A two-helix minibinder against an Asp23/Gls24 family protein

The starting design is a 64-residue minibinder that lays two helices against an Asp23/Gls24 family envelope stress response protein from Anaerobacillus, or possibly one domain of it. All structures and binding outcomes here are computed predictions, not laboratory measurements.

Target sequence: MLRKKLEKGELSIFDDVIKIITGMAITEQDGVAVSTTSIKGKLLEKVKPVSNSIKINTMNEKIVIDVKVAITYGKDIPKAMQELQNLIKNHVELFTGFTVQKVNVIVNQIIIED

Starting binder: NEDAEELAEFAAQLMQLMEFMQITMDEYAASGDPEDKAKLEKFEKWMSRLEEIFEEVIEELEAS

Co-folded model of the target and the binder:
């Protein structure tokens, strides 16, 4: 749990909230999706990050994010991973105000499109 | 039921995120800093997406 001081008081942020931000940031990049076992209904597949695919570690107001993703066949994987790392870092830092120390991305699935 | 429990937990997490973002948006609006005002535009866009997702989650819970 992270704590943030504001002018009106103090806020606390749970790791699960950071997971939601990370999952939504990933949906903004074409050709990348959070890896899933497809264990939920249609809505859950769209929006809920699978807990095993996004892991959050927080220590001393620093955030380390580990994500497992699927990438569309034919994408430049190193470039897409770097873009994804920047996207996640920027969104999490923007919405939480905390520093993201690093984002570790593992590509473990390939998406084949028609 | 296990899916419904996870969906309800997800809805609660969404509400927590939206509450946090609203408080942060209120701080940015009050600050008068142009940089903070630029952040508001991004927050508003994300809040709209989150509200749509939250409504879909609630509809799914009501259907179950």
């Amino acid at each position: 749990m992270l704590r943030k001081k504001l002018e009106k008081g103090e806020l606390s942020i749970f790791d699960d909230v950071i997971k939601i931000i990370t999952g939504m940031a990933i949906t903004e990049q074409d050709g990348v999706a959070v890896s899933t076992t497809s264990i939920k209904g249609k809505l859950l597949e769209k929006v809920k990050p699978v807990s095993n695919s996004i892991k959050i570690n927080t220590m001393n107001e620093k955030i380390v994010i580990d994500v497992k993703v699927a990438i569309t066949y034919g994408k430049d994987i190193p470039k897409a991973m770097q873009e994804l790392q920047n996207l996640i870092k920027n969104h999490v830092e923007l919405f939480t105000g905390f520093t993201v120390q690093k984002v570790n991305v593992i590509v473990n699935q390939i998406i084949i499109e028609d | 039921n296990e899916d419904a429990e996870e969906l309800a937990e997800f809805a609660a997490q969404l509400m927590q995120l939206m509450e946090f973002m609203q408080i942060t948006m209120d701080e940015y609006a009050a600050s008068g800093d142009p940089e903070d005002k630029a952040k508001l535009e991004k927050f508003e866009k994300w809040m709209s997406r989150l509200e749509e997702i939250f409504e879909e989650v609630i509809e799914e819970l009501e259907a179950s």

The binder's first helix runs Phe10, Leu14 and Leu17 past target Ile20, while its Phe20 and Met21 reach target Thr96 and Phe95, respectively. From the second helix, Phe43 rests against target Leu94 and Phe95, and Trp46, Arg49 and Leu50 gather around target Met24. Each variant is built on the current lead and compared with it.

M21L changes the binder methionine that touches target Phe95. It is predicted to strengthen binding greatly and becomes the current lead. Leucine keeps that contact, and binder Lys42 gains contacts with target His91 and Phe95. A branched, less flexible side chain probably sits more snugly against the ring.

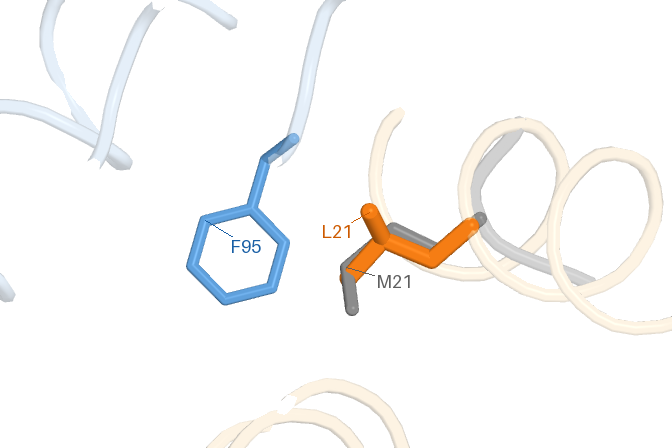
M21L beside target Phe95, with the old side chain gray, the new one orange and target residues blue. Here and below, any dashes link polar atoms that lie close in one sampled model; a bond that most other predictions lack is treated as absent in the text.

F20L/F43Y alters two binder rings: Phe20 lies against target Lys4, Leu11, Ile13 and Thr96, and Phe43 against target Leu94 and Phe95. The variant ranks lower. Tyr43 adds a hydrogen bond to target His91, but Leu20 no longer reaches target Lys4 or Thr96. That lost coverage may outweigh the new bond, though either replacement could be responsible.

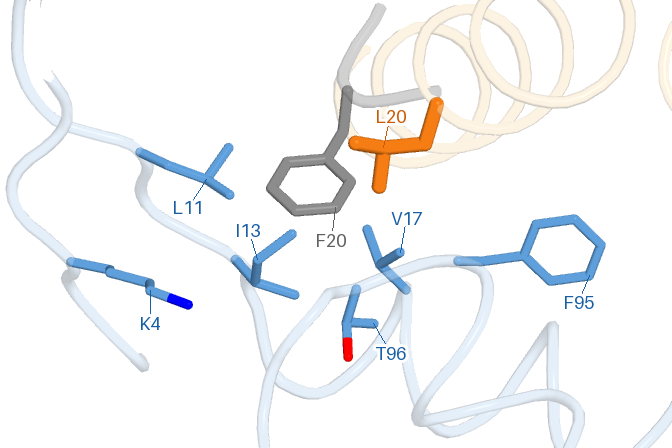
F20L with target Lys4, Leu11, Ile13 and Thr96.

L21M/F43N restores the original methionine and puts a small amide at position 43, changing two residues that touch target Phe95. It comes out far behind in the prediction. The binder shifts, and Asn43 hydrogen-bonds to the backbone of target Leu94 but leaves Phe95. Undoing the earlier gain could explain much of the drop, so asparagine's share is unclear.

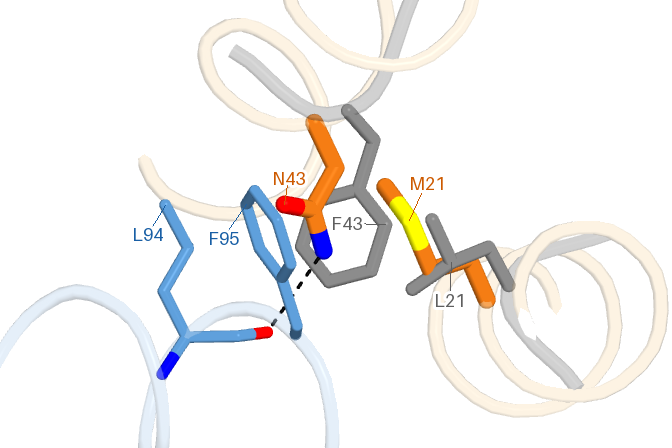
L21M/F43N with target Leu94 and Phe95.

L17M replaces the binder leucine nestled among target Val17, Ile20 and Ile21. This is predicted to be severely damaging, and the binder can no longer be placed reliably. Methionine is also hydrophobic, so this patch probably selects for leucine's compact, branched shape.

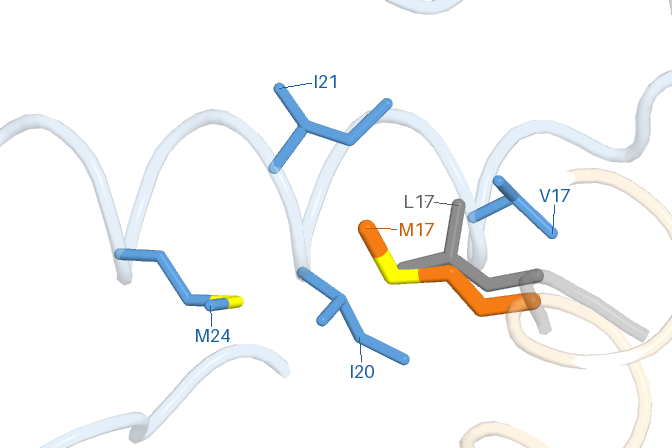
L17M among target Val17, Ile20, Ile21 and Met24.

L21Q puts an amide where binder Leu21 meets target Phe95. It ranks far lower, with no dependable model of the complex. The likely cost is burying a polar group against a ring that cannot satisfy its hydrogen bonds.

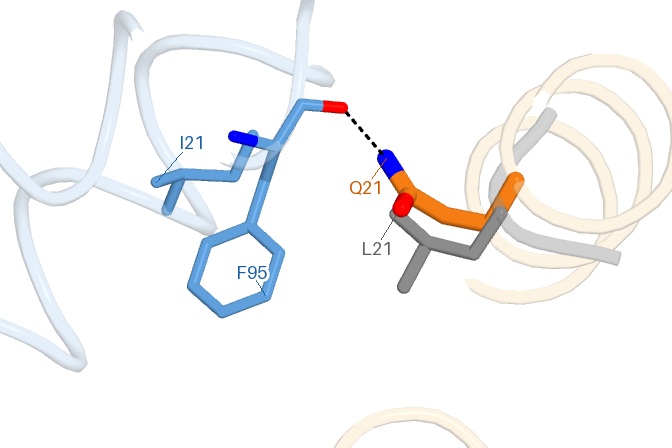
L21Q near target Ile21 and Phe95.

F43K exchanges the binder ring on target Leu94 and Phe95 for a flexible, charged chain. Predicted binding weakens sharply, and the binder's placement becomes uncertain. Lysine presumably offers these nonpolar residues a poor surface, and its charge is costly to shield from water.

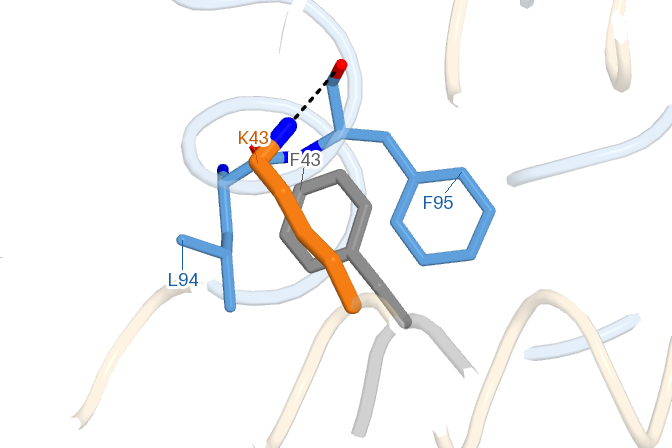
F43K beside target Leu94 and Phe95.

E27Q/E56D changes two binder glutamates. Glu27 touches target Leu6, and in the current lead Glu56 leans on target Leu44 and hydrogen-bonds to its backbone. The pair comes out behind in the prediction. Gln27 has no consistent partner, Asp56 touches target Leu43 instead of Leu44, and binder Phe10 and Ile53 also lose Leu44. Aspartate may be too short to secure this end of the interface.

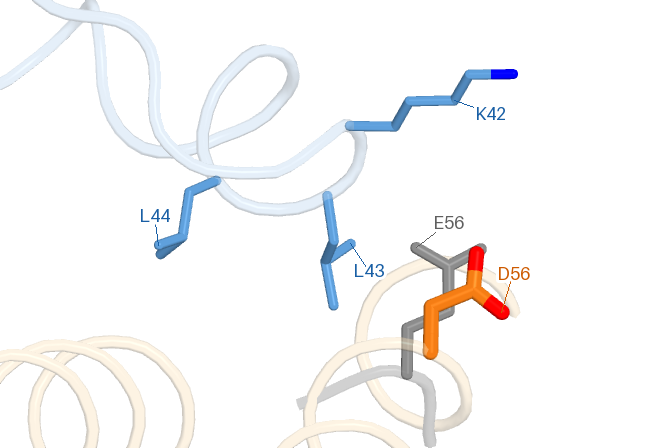
E56D with target Lys42, Leu43 and Leu44.

L17F/K42V enlarges the binder leucine on target Val17, Ile20 and Ile21, and shortens Lys42, which forms a salt bridge with target Glu28, hydrogen-bonds to His91 and touches Leu94 and Phe95. It is predicted to weaken binding greatly. Phe17 loses target Ile20, and Val42 retains only target Leu94. A poor fit at 17 would agree with the methionine result, but the lysine's lost contacts may also matter.

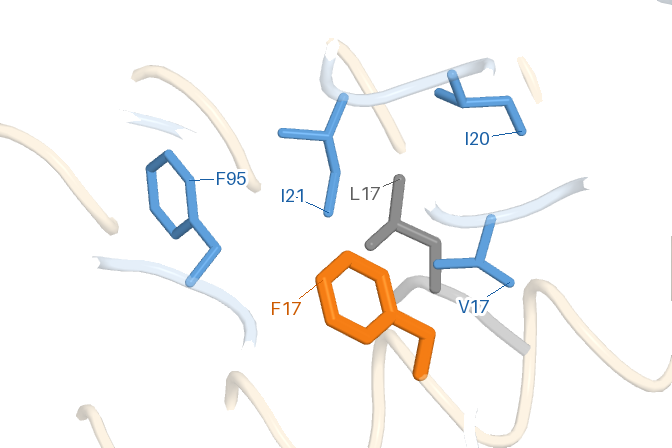
L17F among target Val17, Ile20, Ile21 and Phe95.

Q13E/W46Y/R49P/V57F spans both binder helices. Gln13 hydrogen-bonds to target Asp16, Trp46 covers target Ile21, Met24 and Phe95 and bonds to Glu28, Arg49 bonds to target Thr27 and Glu28, and Val57 touches target Leu44. The variant ranks far lower and yields no trustworthy arrangement. Proline could disrupt the second helix and Glu13 could repel target Asp16, but the causes cannot be separated.

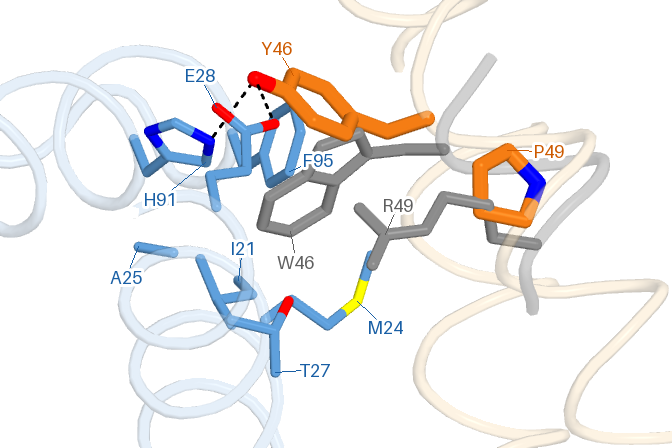
W46Y/R49P with target Met24, Thr27, Glu28 and Phe95.

L7I/E56S changes binder Leu7, which grazes target Lys48, and Glu56, the partner of target Leu44. The combination is predicted to be damaging. Ile7 makes no lasting contact, Ser56 only brushes target Leu43, and binder Phe10 and Val57 lose target Leu44. As with aspartate, a shorter residue at 56 may loosen this region.

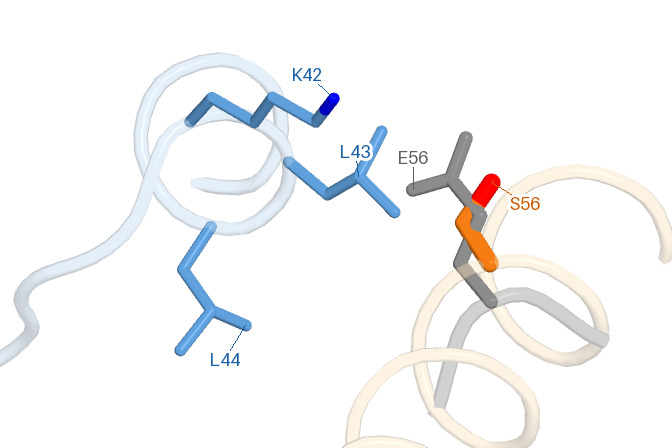
E56S with target Lys42, Leu43 and Leu44.

F20Y/R49E adds a hydroxyl to the binder ring near target Leu11, Ile13 and Thr96, and reverses the charge of Arg49, the salt-bridge partner of target Glu28. It falls far behind in the prediction, without a reliable bound structure. Repulsion between Glu49 and target Glu28 is a plausible cause, although neither replacement is tested alone.

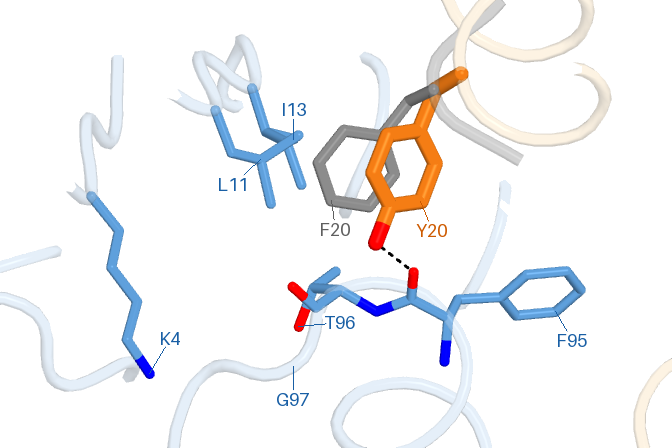
F20Y with target Lys4, Leu11, Ile13 and Thr96.

F43M offers target Leu94 and Phe95 a flexible nonpolar chain in place of the binder's ring. Predicted binding is much weaker. Met43 keeps target Phe95 but loses Leu94, and binder Ile53 and Glu56 come away from target Leu44. Hydrophobicity alone seems insufficient here, and a flat ring may be needed to span both partners.

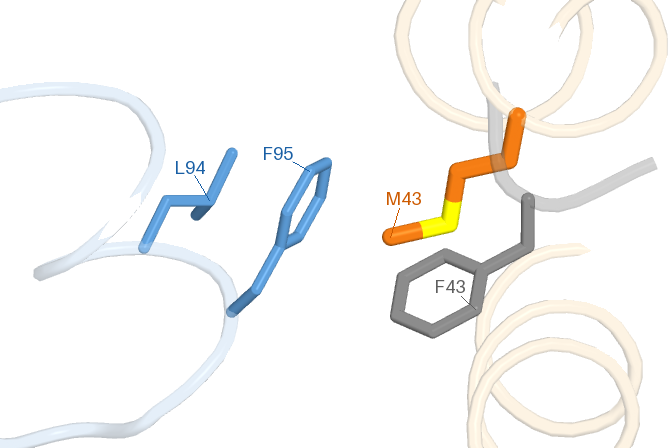
F43M beside target Leu94 and Phe95.

L14V/E27W/L50V/E56H changes the binder residues touching target Ile20, Leu6, Met24 and Leu44, respectively. It ranks far lower. Trp27 and Val50 keep their partners, but Val14 scarcely reaches target Ile20, and His56 gives up target Leu44 for a glancing contact with Lys46. Thinner packing and valine's weak helix preference may both contribute.

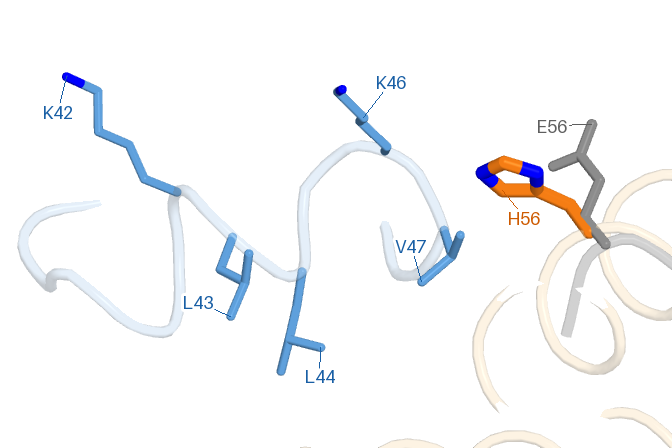
E56H with target Leu43, Leu44 and Lys46.

L7M replaces the binder leucine that skims target Lys48. It is predicted to be tolerated, ranking about level, and the current lead stays. Met7 touches target Leu44 and Lys48 only lightly, which suggests a peripheral position.

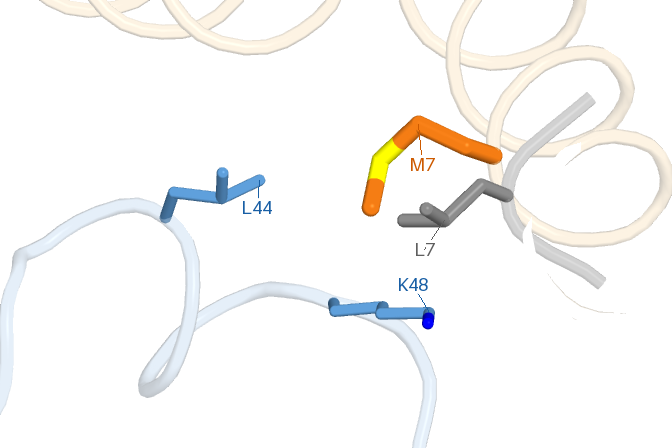
L7M near target Leu44 and Lys48.

F43H/W46F changes the binder ring on target Leu94 and Phe95 together with Trp46, which contacts target Ile21, Met24, Ala25, His91 and Phe95 and hydrogen-bonds to Glu28. The pair is predicted to be advantageous and is carried forward. His43 keeps both partners, consistent with a preference for a ring. Phe46 retains target Ile21, Met24 and Phe95, and binder Ile53 gains Met24. Smaller rings may let the helix settle better, but neither replacement can take the credit alone. Position 46 and binder Lys42 both lose their bonds to target Glu28, so those appear dispensable.

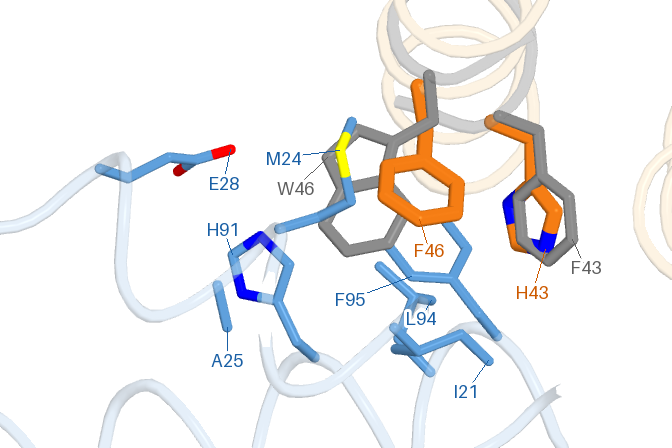
F43H/W46F with target Ile21, Met24, Glu28, Leu94 and Phe95.

F10M/V57I changes binder Phe10, which spans target Ile20, Leu44, Val47, Lys48 and Pro49, and Val57, which touches target Leu44. It comes out far behind in the prediction. Met10 loses target Ile20 and Pro49, Ile57 moves to target Leu43, and binder Ile53 and Glu56 lose Leu44. The broad ring may be needed to bridge this area, though extra bulk at 57 could also displace the helix.

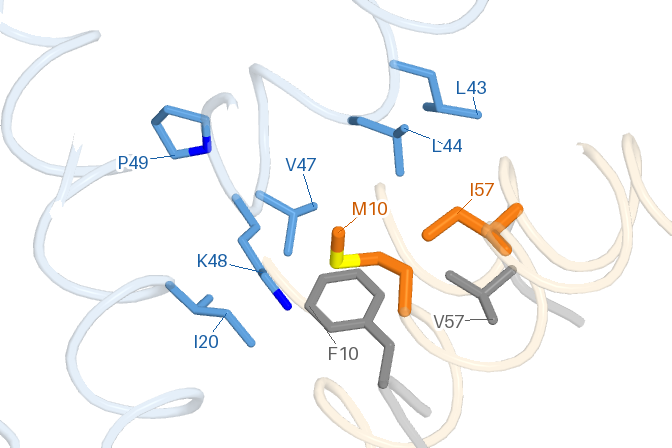
F10M/V57I with target Ile20, Leu43, Leu44, Val47 and Pro49.

Q13Y/F20Y/Y28F/I53V is likewise built on the lead carrying His43 and Phe46. Here binder Gln13 hydrogen-bonds to target Asp16, Phe20 touches target Thr96, Tyr28 has no regular target contact, and Ile53 meets target Met24, Leu43, Leu44 and Val47. The variant ranks higher and becomes the current lead. Tyr13 keeps its bond and adds target Val17, while Tyr20 reaches target Leu11 and Ile13 and hydrogen-bonds to the Thr96 backbone. Val53 keeps the same partners, and Phe28 stays clear of the target. The tyrosines plausibly help by combining packing with hydrogen bonding, though neither is isolated. This also points to R49E as the likelier problem in F20Y/R49E, although the surrounding sequence differs.

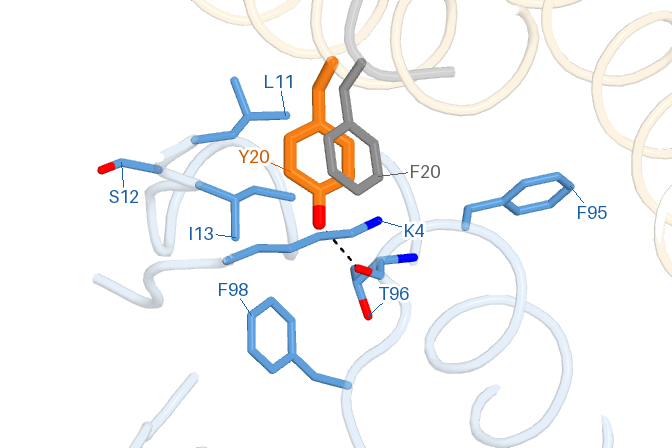
F20Y with target Leu11, Ile13, Phe95 and Thr96.

This design is the best overall. It carries Q13Y/F20Y/M21L/Y28F/F43H/W46F/I53V, ranks far above the start and has a confidently predicted interface.

Final binder: NEDAEELAEFAAYLMQLMEYLQITMDEFAASGDPEDKAKLEKHEKFMSRLEEVFEEVIEELEAS

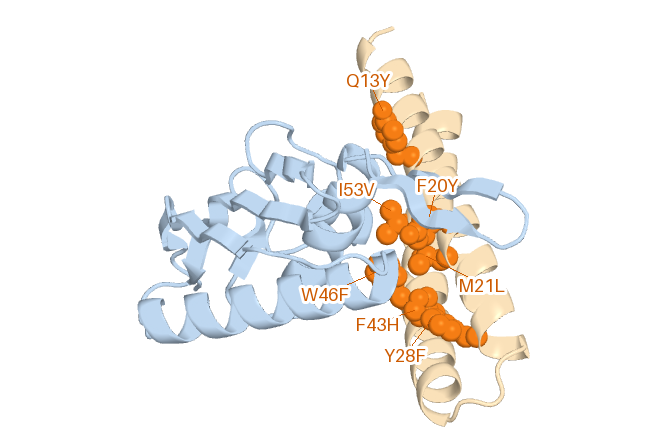
The final complex, with the target pale blue, the binder pale orange and side chains that differ from the start as orange spheres.

The predictions favor a closely shaped, mostly nonpolar binder surface. The clearest evidence, from single replacements, supports leucine at 17 against target Val17, Ile20 and Ile21, leucine at 21 against target Phe95, and a ring at 43 across target Leu94 and Phe95. Methionine does worse at each, as do glutamine at 21 and lysine at 43.

Combined replacements give less certain support to His43 paired with Phe46, to Phe10 bridging target Ile20 and Pro49, and to tyrosines at 13 and 20 that bond to target Asp16 and Thr96. They also favor keeping Leu14 on target Ile20, Leu50 on target Met24, Arg49 opposite target Glu28, and Glu56 and Val57 beside target Leu44, with valine acceptable at 53. Binder position 7 allows some latitude. The predictions argue against proline or a negative charge at 49, shorter side chains at 56, and trading well-fitted packing for an extra hydrogen bond.